Substitutions in a nanobody against a Vibrio DUF7684 protein

Our target is a DUF7684 domain-containing protein from Vibrio.

Here is the target sequence: MEYLHLKKDASHIPALQVGKFRCIIVAEEAVAESWQSKLSSWLVEGGCLYALAWGVNASSWDTSIDIANITYVGDSDLNDANLVVTTWHDDEPLSEVFWFAKHLALHPYYELRDTVVVHISSGEPRKQEFVELLKNA

And here is the starting nanobody, numbered sequentially: EVQLVESGGGVVQPGRSLRLSCAASGFTIGDDSMHWVRQAPGKGLEWIGNIFYGGSTQYNPSLKSLVTISRDDSTNTLYLQMNSLRAEDTAIYYCARVRYSGRGSVYWGKGTLVTVSS

Every structure here is predicted, and every verdict on binding is computed from those models rather than measured.

We begin with H to L at position 35, in the binder's CDR1, where the histidine rests against target L104. Relative to the parent sequence, our best design at any given moment, this mutant is predicted to bind far worse. It has no reliable modelled position on the target, so we have no new contacts to inspect. Perhaps the flat, polar ring provides a fit that leucine cannot. We keep the histidine.

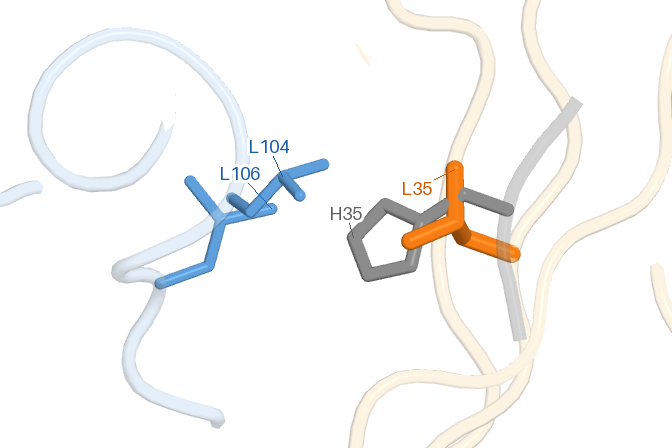
H to L at position 35, with the old side chain in gray, the new one in orange, and target L104 and L106 in blue. Throughout, dashed lines are the polar contacts of just the one model drawn; some don't hold up in repeat predictions, and the text doesn't count them.

Now take R to Q at position 103, in CDR3. The arginine lies against target W88 and forms salt bridges with D90 and D91. Carrying glutamine, the binder forms a predicted interaction that roughly matches that of the parent sequence. The salt bridges disappear while the W88 contact survives, which suggests that the charge contributes little overall. Without a gain, we leave the parent sequence as it is.

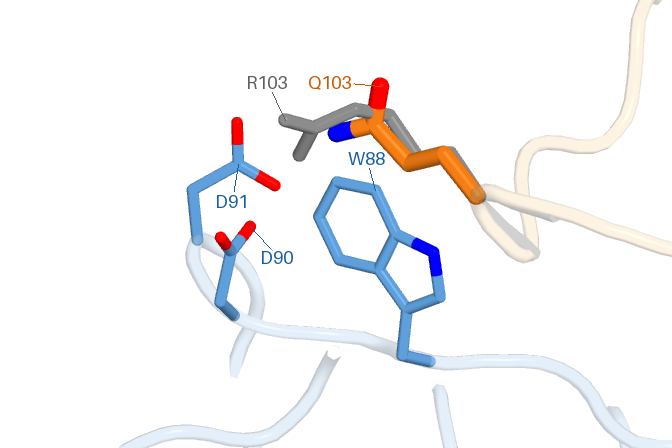
R to Q at position 103, beside target W88, D90 and D91.

Next comes a pair in CDR2, S to I at position 56 and Q to K at position 58. The serine only grazes target P108, and the glutamine hydrogen-bonds to the backbone of target H107. Predicted affinity improves. I56 now sits against target P108 and Y109. K58 keeps the H107 bond, adds one to the backbone of Y110, touches P108 and forms a salt bridge with E111. Fuller coverage of this target loop plausibly explains the gain, though we cannot divide the credit. Both substitutions go forward.

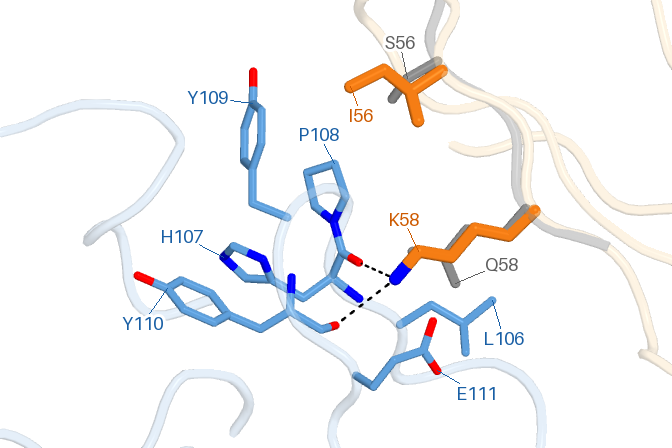
S to I at position 56 and Q to K at position 58, along target residues L106 through E111.

Back in CDR1, we try G to S at position 30, where the glycine has no consistent contact with the target. With this substitution, the computed affinity stays about where it was. Serine finds no lasting partner either, which probably explains the result. Binder Y53 regains some packing against target D80 that the previous pair had removed, without evident benefit. The glycine stays.

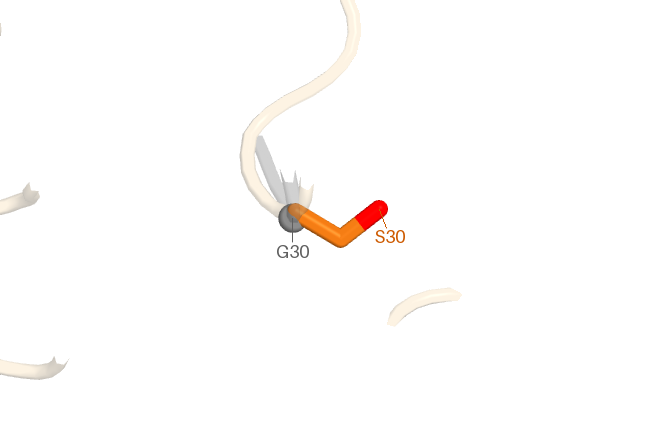
G to S at position 30, with no target residue near enough to show.

What about R to K at position 103, replacing the arginine that meets target W88, D90 and D91? This mutant's expected affinity is about level with that of the parent sequence. Lysine reproduces both the packing and the salt bridges, so the long, positive side chains appear interchangeable here. We retain arginine.

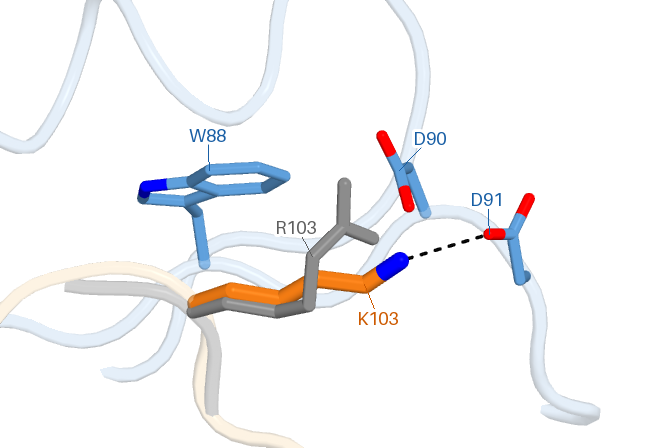
R to K at position 103, with target W88, D90 and D91.

Now we combine R to K at position 103 with N to D at position 50, a CDR2 asparagine that leans on target L106. The pair is predicted to bind worse than the parent sequence. K103 again preserves the arginine's contacts, but D50 hardly reaches L106. Since lysine alone makes little difference, the aspartate is the likely cause. A charge may be costly beside a nonpolar leucine, where it has less access to water. Neither substitution is kept.

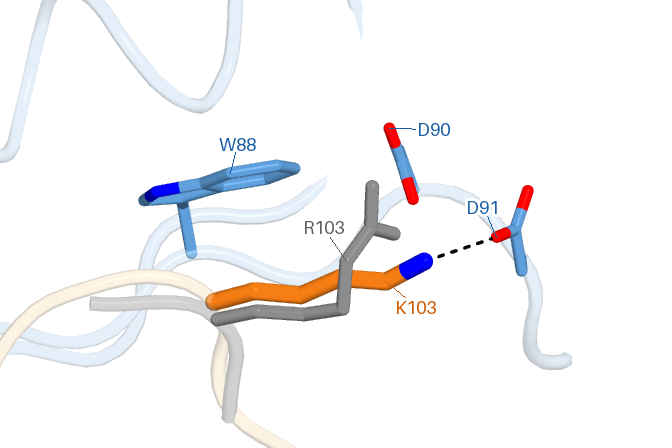
The R to K substitution at position 103 in this pair, near target W88, D90 and D91.

Consider V to T at position 98, in CDR3. The valine contacts F100 and L104 on a target helix. With threonine there, the modelled interaction is stronger than that of the parent sequence. T98 touches the same residues, and binder Y53 settles against target D80, but that also happens in the position 30 mutant without a gain. So the contacts don't explain the improvement. Threonine keeps valine's branched shape, and its hydroxyl may simply suit the surroundings better. It joins the parent sequence.

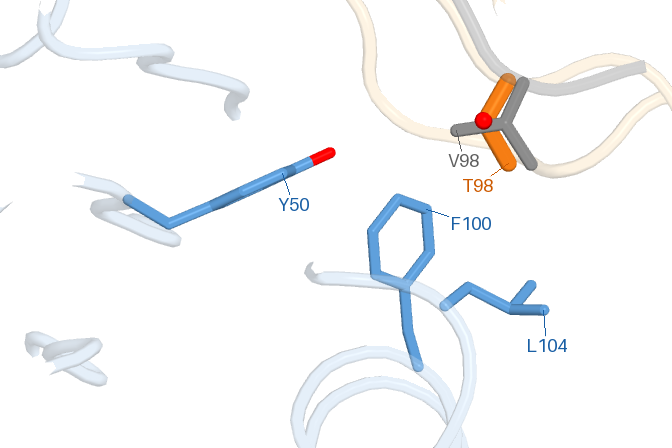
V to T at position 98, among target Y50, F100 and L104.

Further along CDR3 we have Y to F at position 100, where the binder's tyrosine covers V85 on a target strand. The predicted affinity worsens. Phenylalanine still covers V85, so packing offers no explanation. The missing hydroxyl might matter for interactions with water or for the shape of the binder's loop. We stay with tyrosine.

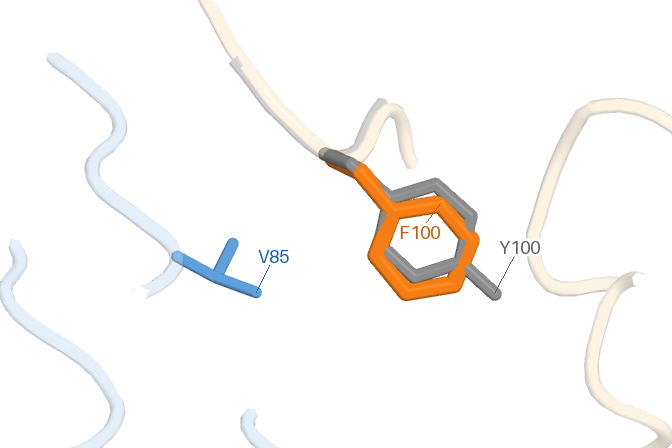
Y to F at binder position 100, next to target V85.

Let's try T to N at position 98, replacing the threonine that nestles against target F100 and L104. With asparagine, the computed affinity falls sharply. N98 still touches F100, but trades its packing on L104 for a hydrogen bond to that residue's backbone. Valine and threonine both branch close to the main chain, and that shape seems to matter more than an added hydrogen bond. Threonine remains.

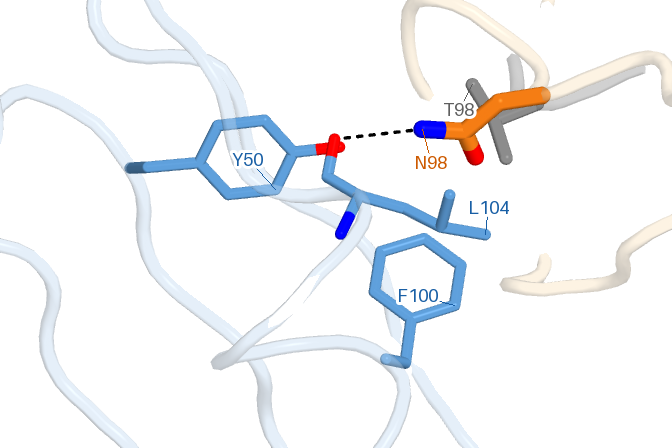
T to N at position 98, with target Y50, F100 and L104.

Here are neighbouring substitutions in CDR3, S to D at position 101 and G to W at position 102. The serine hydrogen-bonds to target D62, while the glycine's backbone bonds to D62 and to the backbone of target W88. This mutant's expected affinity is greatly decreased relative to the parent sequence. D101 gains hydrogen bonding to the backbone of target T86, but brings its negative charge close to D62 and D66. W102 keeps the W88 bond, and neither position now bonds to D62. Charge repulsion could be responsible, as could a bulky residue where the loop needs glycine's flexibility. We discard both.

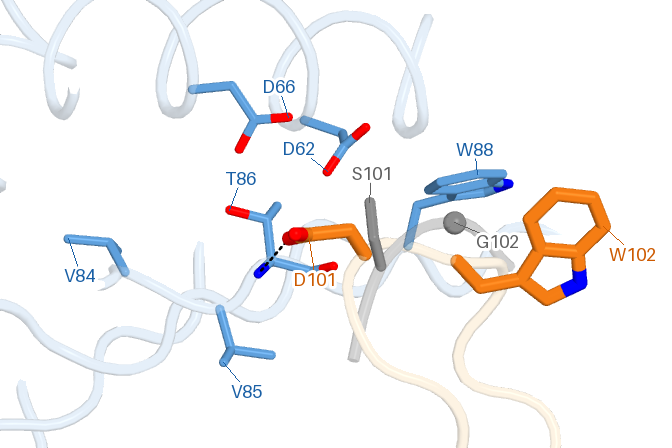
S to D at position 101 and G to W at position 102, with target D62, D66, V84, V85, T86 and W88.

Another mutant pairs F to Y at position 52, in CDR2, with R to W at position 99, in CDR3. The phenylalanine spans target L106, H107 and P108, and the arginine just brushes target Y50, V85 and T87. Compared with the parent sequence, this one is expected to bind far worse. Y52 keeps the ring's contacts and adds a hydrogen bond to the H107 backbone, while binder W99 makes no stable contact. Meanwhile, binder I56 loses target P108 and Y109, and binder K58 loses its salt bridge to E111. CDR2 may have shifted on the target loop, but we cannot say which substitution is responsible. Neither goes forward.

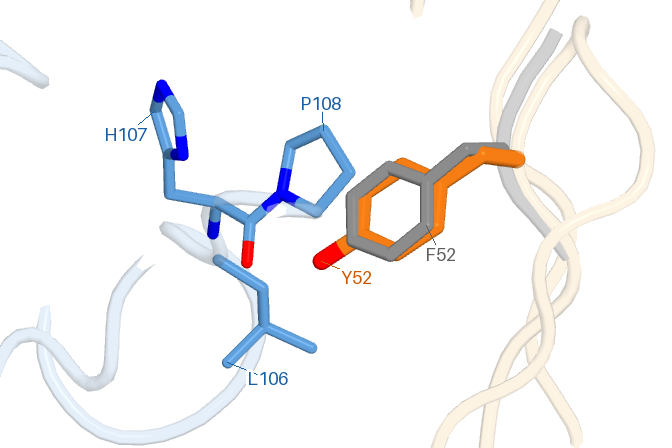
F to Y at position 52, facing target L106, H107 and P108.

We turn to K to R at position 58. The lysine bonds to the backbone at target H107 and Y110, touches P108 and pairs with E111. Carrying arginine, the binder is predicted to hold the target about as well as the parent sequence does. R58 bonds to the backbone at H107 and P108, giving up the lysine's other contacts, and binder Y53 loses its packing against target D80. Reaching the loop's backbone may therefore matter more than the salt bridge. We keep lysine.

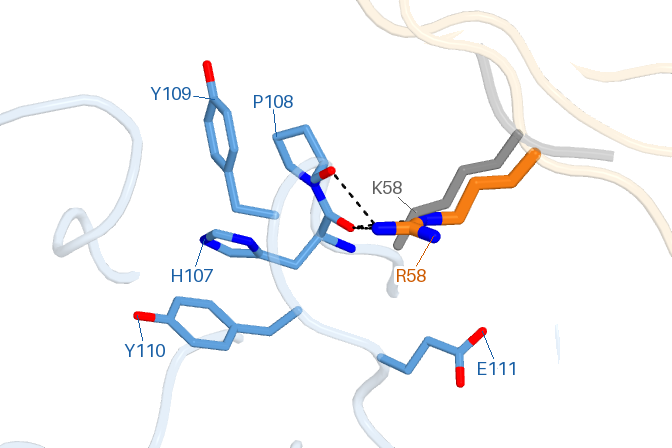
K to R at position 58, alongside target residues H107 through E111.

Now for H to M at position 35, again replacing the histidine beside target L104. Modelled affinity worsens greatly. Methionine still reaches L104, but binder T98 and V106 both lose it, and binder N50 loses target L106. New contacts appear between binder Y100 and target L83, and between the backbones of binder G102 and target T86. With both leucine and methionine faring so poorly, histidine seems to help seat its neighbours on the helix, and it stays.

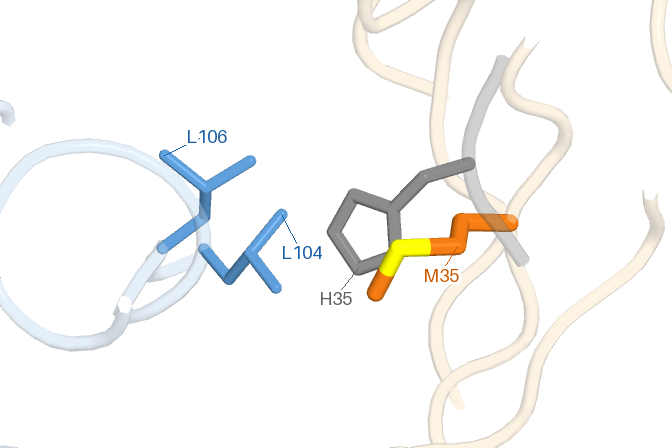
H to M at position 35, near target L104 and L106.

Next we pair G to W at position 102 with R to N at position 103. The glycine bonds to target D62 and W88, and the arginine engages W88, D90 and D91. With these substitutions, predicted affinity drops steeply. The W88 contacts persist, but the D62 bond and the salt bridges go. Binder V37, W47 and Y100 pick up target W99, H103 and L83, respectively, evidently without making up the loss. Glutamine at 103 sheds the same salt bridges harmlessly, and both mutants with W102 do badly, so suspicion falls on the tryptophan, although we never see it alone. The parent sequence is unchanged.

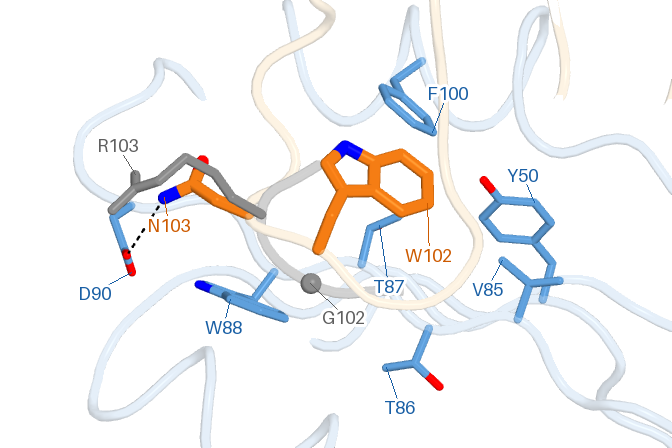
G to W at position 102 and R to N at position 103, with target Y50, V85 through W88, D90 and F100.

Take F to I at position 52, removing the ring that lies across target L106, H107 and P108. The mutant's computed affinity is far below that of the parent sequence. Isoleucine reaches only P108. Once again, binder I56 comes away from target P108 and Y109, and binder K58 from E111. The broad ring apparently both covers the loop and positions the rest of CDR2, so we retain it.

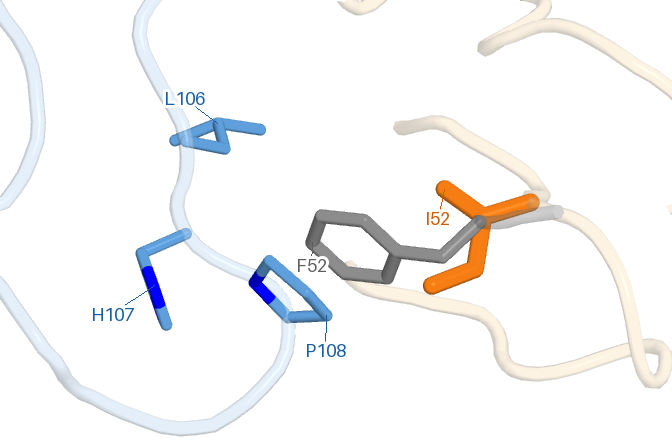
F to I at position 52, opposite target L106, H107 and P108.

Now consider V to I at position 106, in CDR3, where the binder's valine meets target F100 and L104. Relative to the parent sequence, this mutant is predicted to bind better. Isoleucine keeps those contacts and also reaches target W99. Its extra carbon likely fills a little more space against the nonpolar face of the helix while preserving valine's branching. We adopt it.

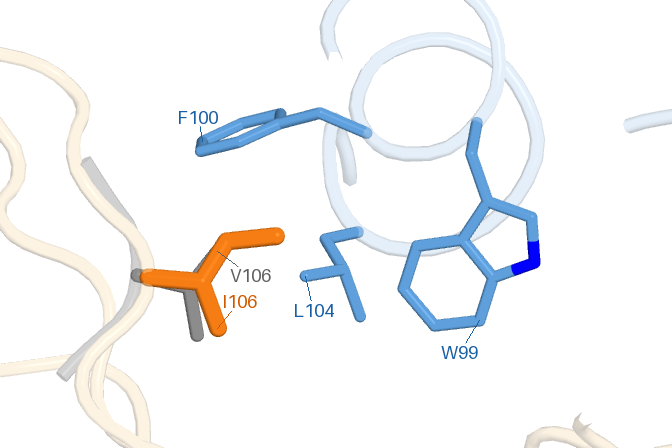
V to I at position 106, against target W99, F100 and L104.

That gives us the best design overall, which carries I56, K58, T98 and I106 and is predicted to bind far better than the starting nanobody, with a confidently modelled interface.

Here is its sequence: EVQLVESGGGVVQPGRSLRLSCAASGFTIGDDSMHWVRQAPGKGLEWIGNIFYGGITKYNPSLKSLVTISRDDSTNTLYLQMNSLRAEDTAIYYCARTRYSGRGSIYWGKGTLVTVSS

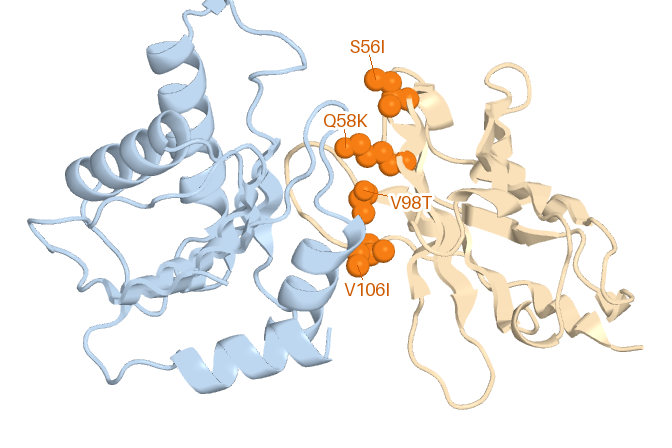
The whole final complex, with the target in pale blue, the binder in pale orange and the side chains that differ from the start as orange spheres.

So what does this target want from a binder? Against its helical patch of W99, F100 and L104, the predictions favor compact, branched side chains, threonine at binder position 98 and isoleucine at 106, together with histidine at 35. The binder's framework residues V37, L45 and W108 add nonpolar cover for W99.

Along the target loop from L106 to E111, they favor binder W47, a neutral N50 and an aromatic F52, plus the combination of a nonpolar isoleucine at 56 and lysine or arginine at 58 to reach the backbone. Binder Y53 separately bonds to target D80. At the target strand from V85 to W88, they favor tyrosine at binder position 100 and retaining the glycines at 102 and 104, whose backbones pair with W88. Position 103 accepts arginine, lysine or glutamine.

The predictions argue against leucine or methionine at binder position 35, isoleucine at 52, asparagine at 98 and phenylalanine at 100. Paired substitutions also cast doubt on a negative charge at 50 or 101, on bulk at 102, and on tyrosine at 52 combined with tryptophan at 99. Overall, the predictions favor modest changes that preserve or extend the existing fit, and an extra hydrogen bond does not appear to make up for disturbing it.